Designing a minibinder against a HAMP domain-containing sensor histidine kinase

The target is a HAMP domain-containing sensor histidine kinase from Bacillota, or possibly one domain of it.

Target sequence: RIADTILNALSSIHLKAEEKNISIELDIDEKLEIYHDKKWTTEAFFNIIENAVKYTDKGGHINISMAKMDFFTRITISDNGKGINENEINYIFKRFYRSPEVNAIEGVGIGLYLVREIINKQGGYIKVESQRDIGTKFNIYLKN

Starting binder sequence: MSYGVVFIFKSKTIEEARKTAEKLIELLKEKLEEEEGESDPSVVELPDGRIILYDENGRPRAEIIIRKSQ

All structures here are predicted, and every binding outcome is computed from them rather than measured.

Problem: Is L24Y+R61Q in the binder predicted to strengthen its hold on the target?

Solution: No, predicted binding stays roughly where it was. Y24, on the binder's first helix, keeps leucine's contacts with target L7 and S11 and adds L10. Q61 gives up a salt bridge to target E18 for a backbone hydrogen bond with target H14. Gains and losses may cancel, and the starting design remains the running best.

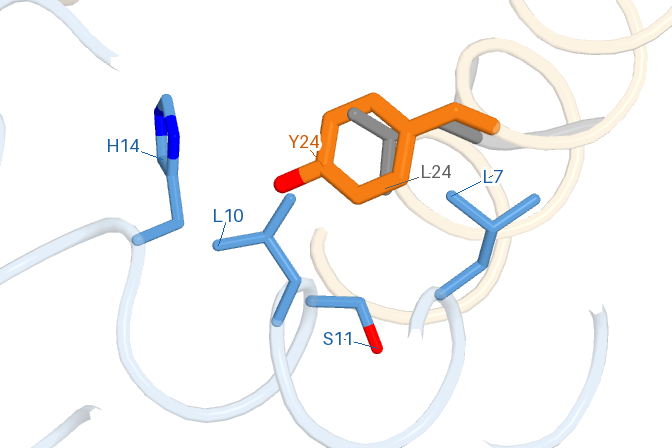
L24Y near target L7, L10, S11 and H14, with the old side chain gray, the new one orange and target residues blue. In every panel, a dashed line is a polar contact in that particular model; the text follows the consensus of the predictions, so the two can differ.

Problem: Does F7Y+T20L bring about stronger predicted binding than the running best?

Solution: Yes, much stronger. On the binder's first strand, F7 touches only target I24, whereas Y7 also packs against target H14 and hydrogen-bonds to it. On the helix, L20 lies against target I28 and E30, where threonine met target L7. The binder's K10 and S11 also gain hydrogen bonds to the backbone of target I28. Either substitution could be responsible, and both are carried forward.

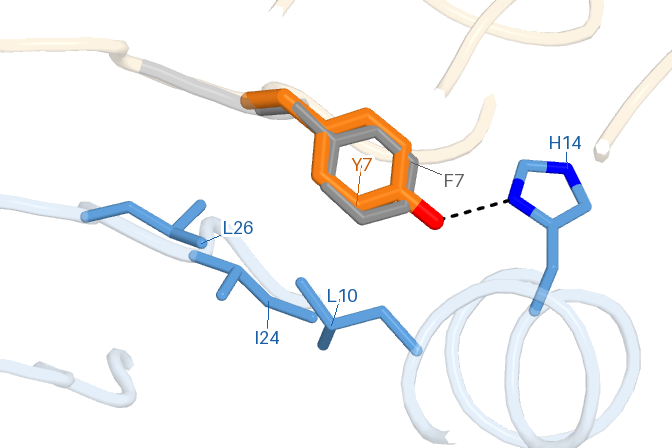
F7Y among target L10, H14, I24 and L26.

Problem: Compare K10H+K12R with the running best: which is expected to bind more tightly?

Solution: The running best. H10 replaces lysine's salt bridge to target E25 with a hydrogen bond and loses the backbone pairing with target I28. In the next loop, R12 drops the salt bridge to target D29. A mostly neutral histidine may suit this acidic edge less well than lysine.

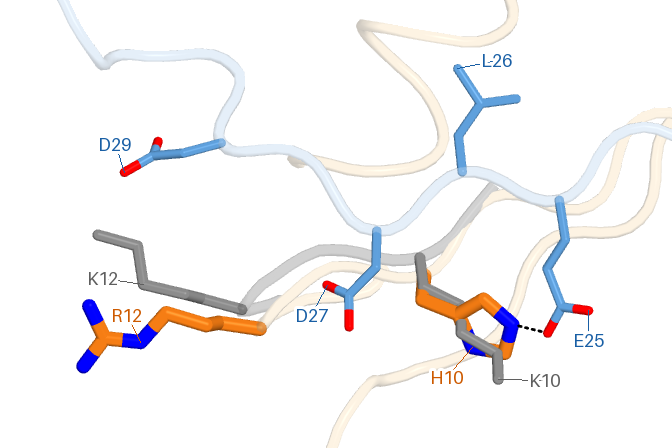
K10H and K12R beside target E25, L26, D27 and D29.

Problem: Does V5T+K23I strengthen the binder's modelled grip?

Solution: No, modelled binding gets weaker. The binder's V5 nestles among target H14, A17, E18 and I24. Threonine hydrogen-bonds to the E18 backbone but packs only against I24. I23 still meets target L7 but cannot form lysine's salt bridges to target D4 and E30. Lost packing, lost charge pairing or both could explain the decline.

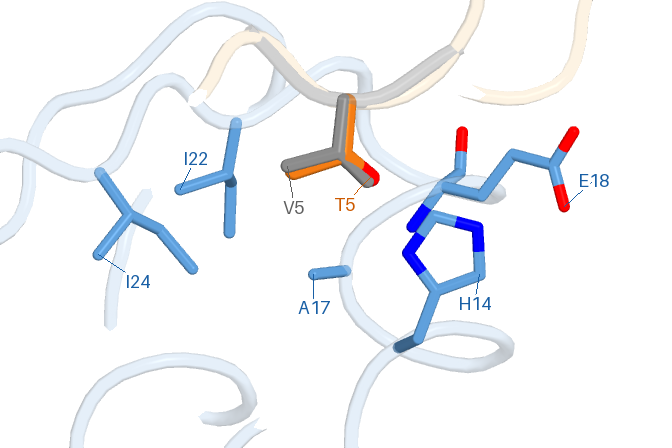
V5T near target H14, A17, E18 and I24.

Problem: Is K12R+R59Y expected to bind more strongly than the running best?

Solution: No, the predictions match, and neither substitution is kept. R12 only grazes target D29, and Y59 makes no lasting contact where arginine brushed target E18. The salt bridge from position 12 thus looks dispensable, which points toward K10H as the costlier half of K10H+K12R.

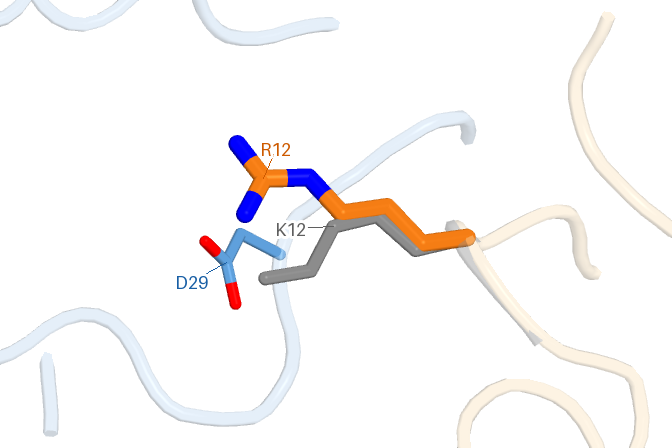
K12R beside target D29.

Problem: Which is predicted to bind more tightly, M1S+I8T+K31Q or the running best?

Solution: The variant, which becomes the running best. T8 keeps isoleucine's backbone hydrogen bonds to target I24 and L26 and its packing on target E25. The previously free first residue now brushes target N21, while Q31 touches target S11 more lightly than lysine did. The binder's Y7 and L24 both gain contact with target L10, which may help, but no single substitution can be credited.

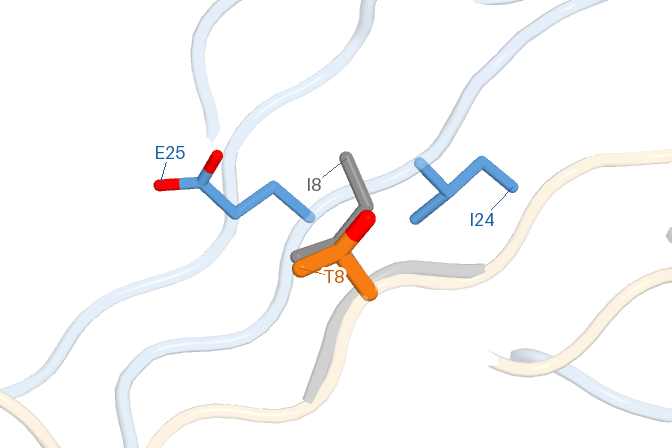
I8T beside target I24 and E25.

Problem: Does S1Y+T8H+K10Y strengthen predicted binding?

Solution: No, predicted binding gets much weaker. Y1 makes no lasting contact, and H8 preserves threonine's contacts. Y10 lies along target E25, L26 and D27 but loses both the E25 salt bridge and the backbone pairing with target I28. Histidine lost the same two interactions, suggesting that position 10 benefits from a flexible, positive side chain.

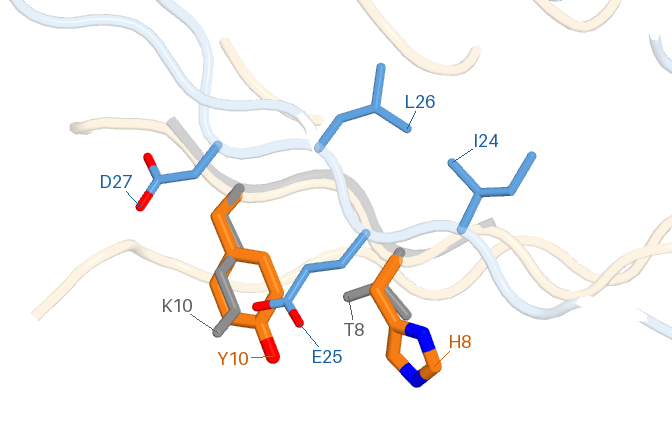
K10Y and T8H along target I24, E25, L26 and D27.

Problem: Does E38Q+R59K bring about stronger computed binding than the running best?

Solution: No, computed binding is about equal. Both positions sit in binder loops with no steady target contact before or after, so an unchanged outcome is unsurprising. Neither substitution is kept.

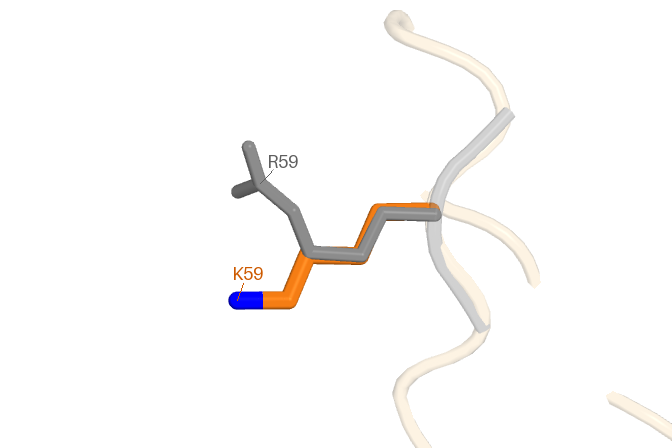
R59K, with no target residue close enough to be drawn.

Problem: Between L20N+R61T and the running best, which should bind more tightly by prediction?

Solution: The running best. N20 stays against target I28 and E30 and adds a hydrogen bond to the I28 backbone. T61 trades the salt bridge with target E18 for hydrogen bonds to target H14 and E18. These new bonds apparently fail to compensate. Since R61Q lost that salt bridge in a design that held level, replacing the nonpolar leucine is the likelier cost.

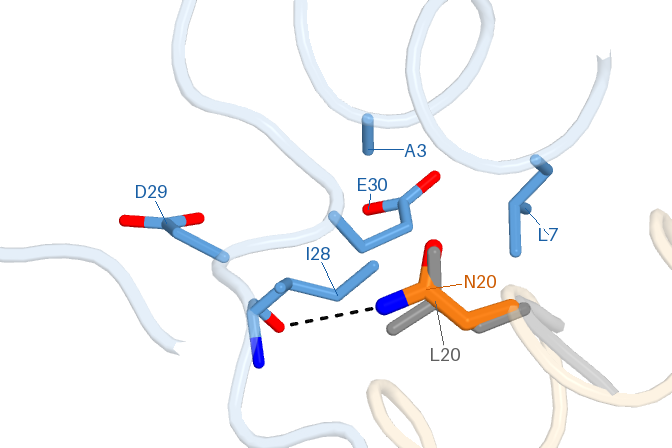
L20N near target L7, I28, D29 and E30.

Problem: Is Y7V+K12G expected to strengthen the binder's hold?

Solution: No, it is expected to weaken it greatly. Valine merely brushes target I24 and L26, giving up tyrosine's packing on target L10 and H14 and its hydrogen bond. G12 loses the salt bridge to target D29 and may loosen the loop. The missing ring is probably the larger loss.

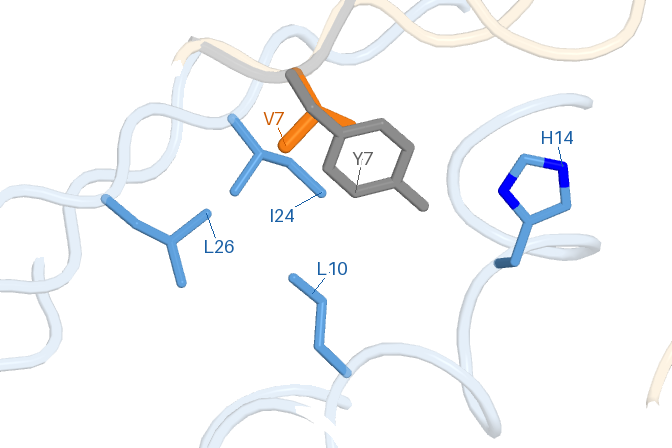
Y7V among target L10, H14, I24 and L26.

Problem: Does L27R+E35D yield stronger predicted binding than the running best?

Solution: No, the two are predicted to bind alike. R27 retains leucine's packing on target L7 and N8, adding a salt bridge to target D4 and a hydrogen bond to N8. D35 touches target L15 as glutamate did. The extra polar contacts bring no evident gain, perhaps because water competes for them, and the running best stands.

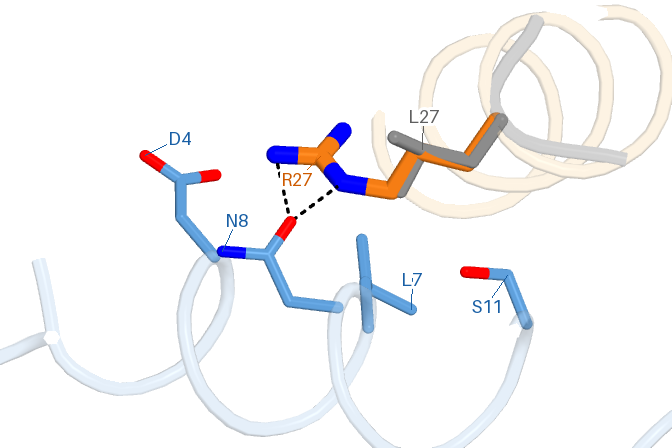
L27R near target D4, L7, N8 and S11.

Problem: Compare Y7N+S11A+L28K with the running best: which has the tighter modelled binding?

Solution: The running best, by a wide margin. The variant cannot be placed reliably on the target, so its contacts are unknown. It removes the ring at binder position 7, the serine hydroxyl that bonds to target I28, and the leucine resting on target S11 and H14. Any of these could contribute.

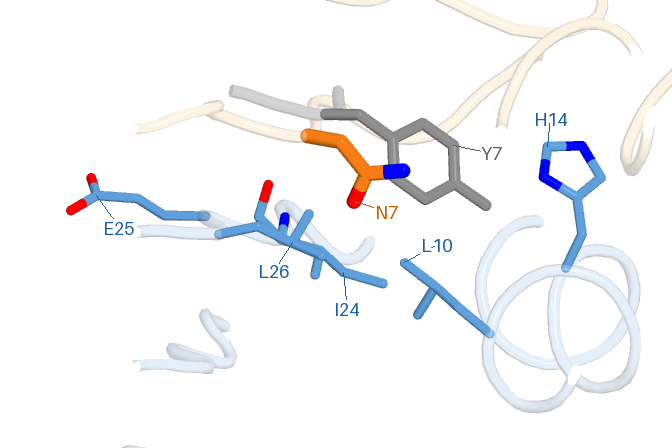
Y7N laid onto the earlier design's pose, near target L10, H14, I24 and L26.

Problem: Does S11L+K12R+E16G strengthen computed binding?

Solution: No, computed binding falls sharply. L11 packs on target I28 and E30 but cannot make serine's hydrogen bond. R12 contacts target D29 and E30 without a salt bridge. G16 loses the salt bridge to target K31, and glycine tends to destabilize helices. As K12R was tolerated earlier, suspicion falls on the other two.

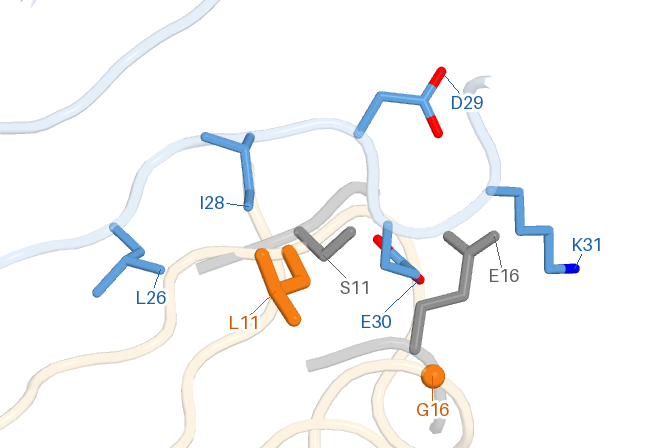
S11L and E16G near target I28, D29, E30 and K31.

Problem: Does L28R+E35G bring about stronger predicted binding than the running best?

Solution: No, predicted binding weakens greatly. R28 hydrogen-bonds to target H14 but leaves target S11, and G35 loses contact with target L15. The binder's L24 also slips off target L7. A long charged side chain and a glycine may together unsettle how the helix sits.

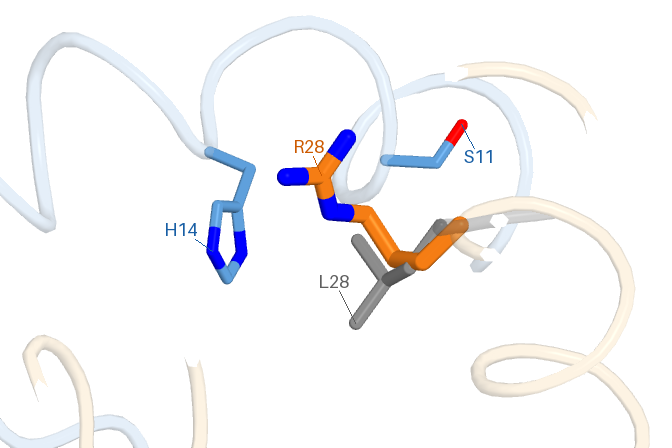
L28R beside target S11 and H14.

Problem: Which is expected to bind more tightly, Y7F+K12L or the running best?

Solution: The running best, by far. Without the hydroxyl, F7 loses the hydrogen bond to target H14 and the packing on H14 and L10, keeping only target I24. L12 loses the link to target D29. Although K12L may contribute, the result suggests that a ring alone is not enough at position 7.

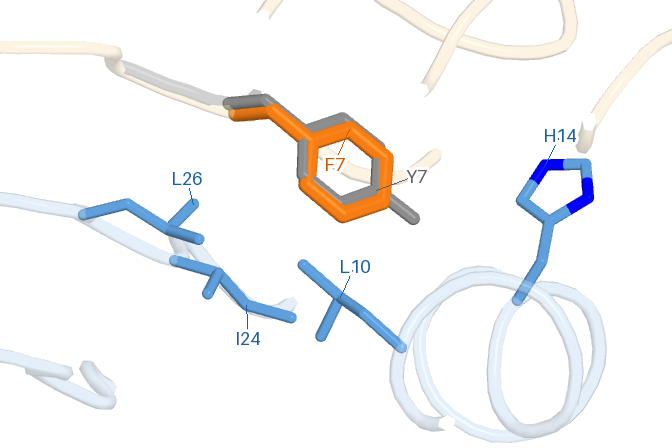
Y7F among target L10, H14, I24 and L26.

Problem: Is L28Y+E35A+A62L predicted to strengthen the binder's hold?

Solution: No, predicted binding gets weaker. Y28 keeps target H14 but loses target S11, A35 no longer reaches target L15, and L62 loses alanine's faint touch on H14. As with L28R+E35G, positions 28 and 35 change together, so their effects cannot be separated.

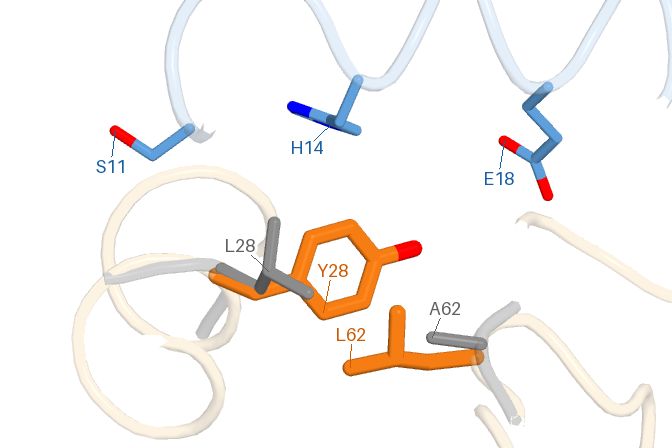
L28Y and A62L near target S11, H14 and E18.

Problem: Does V5A+F9D give stronger modelled binding than the running best?

Solution: No, modelled binding is much weaker, and no trustworthy pose emerges. Alanine shrinks the valine that packed among target H14, A17, E18 and I24. Aspartate puts a charge where phenylalanine met the nonpolar target L26, which plausibly disrupts the strand or its docking.

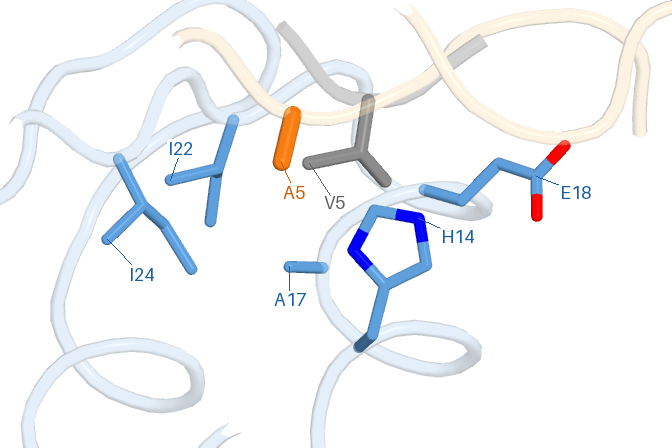
V5A near target H14, A17, E18 and I24.

Problem: Compare F9L+K23E with the running best: which is predicted to bind more tightly?

Solution: Neither; they look equivalent, and the running best stays. L9 packs on target L26 as phenylalanine did. E23 gains a salt bridge to target R1 but now sits near the like charges of target D4 and E30. This mixed patch seems to accept either charge, which makes V5T the likelier cost in V5T+K23I.

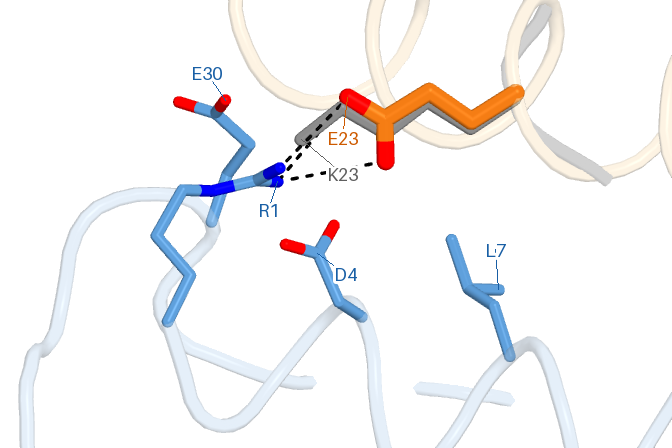
K23E among target R1, D4, L7 and E30.

Problem: Does V5A+L28Y+L32F strengthen the binder's computed grip?

Solution: No, computed binding gets weaker. A5 keeps target A17 and E18 but loses H14 and I24. Y28 exchanges target S11 for packing and a hydrogen bond on target E18, and F32 loses a faint contact with target L15. The binder's Y7 also parts from target H14, so the fit around that histidine may be what suffers.

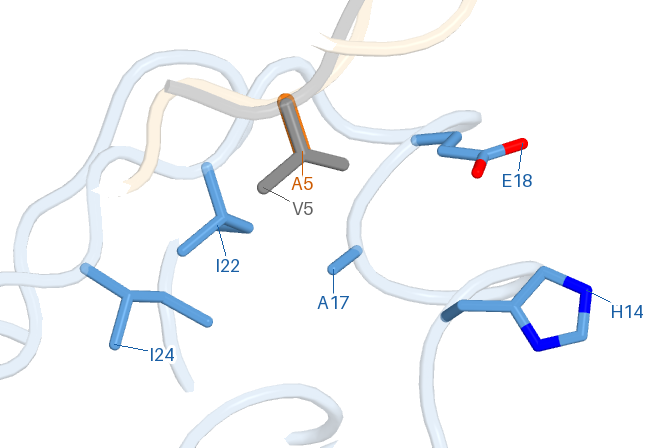
V5A beside target H14, A17, E18 and I24.

The best design overall carries M1S+F7Y+I8T+T20L+K31Q. It has a confidently modelled interface and is predicted to bind far better than the start.

Final binder sequence: SSYGVVYTFKSKTIEEARKLAEKLIELLKEQLEEEEGESDPSVVELPDGRIILYDENGRPRAEIIIRKSQ

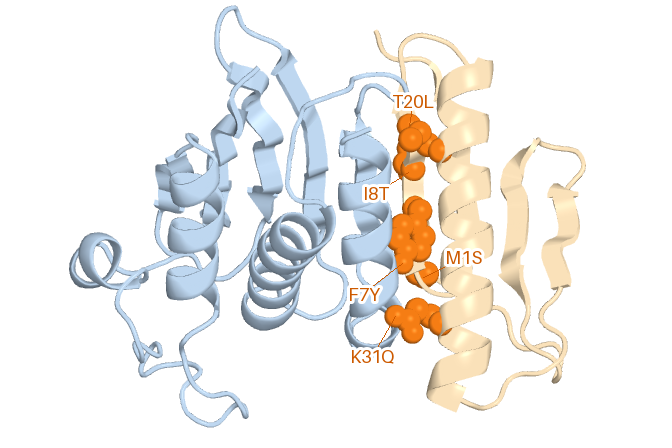
The final complex, with the target pale blue, the binder pale orange and side chains that differ from the start as orange spheres.

The predictions favor a binder strand that pairs its backbone with target I24 to I28, next to a helix lying across target L7, L10, S11 and H14. Because substitutions came in groups, the preferences at single positions are inferences. On the strand, they are valine at 5, tyrosine at 7 to pack on and hydrogen-bond with target H14, a nonpolar residue at 9 against target L26, lysine at 10 for target E25, and serine at 11 for the backbone of target I28. On the helix, the predictions favor leucine at 20 and 28, with glutamate at 16 facing target K31 and an acidic residue at 35 reaching target L15.

Binder positions 23, 24, 27, 38 and 59 appear more tolerant. The predictions argue against shrinking positions 5 or 7, charging position 9, putting glycine in the helix, or trading snug nonpolar packing for extra hydrogen bonds.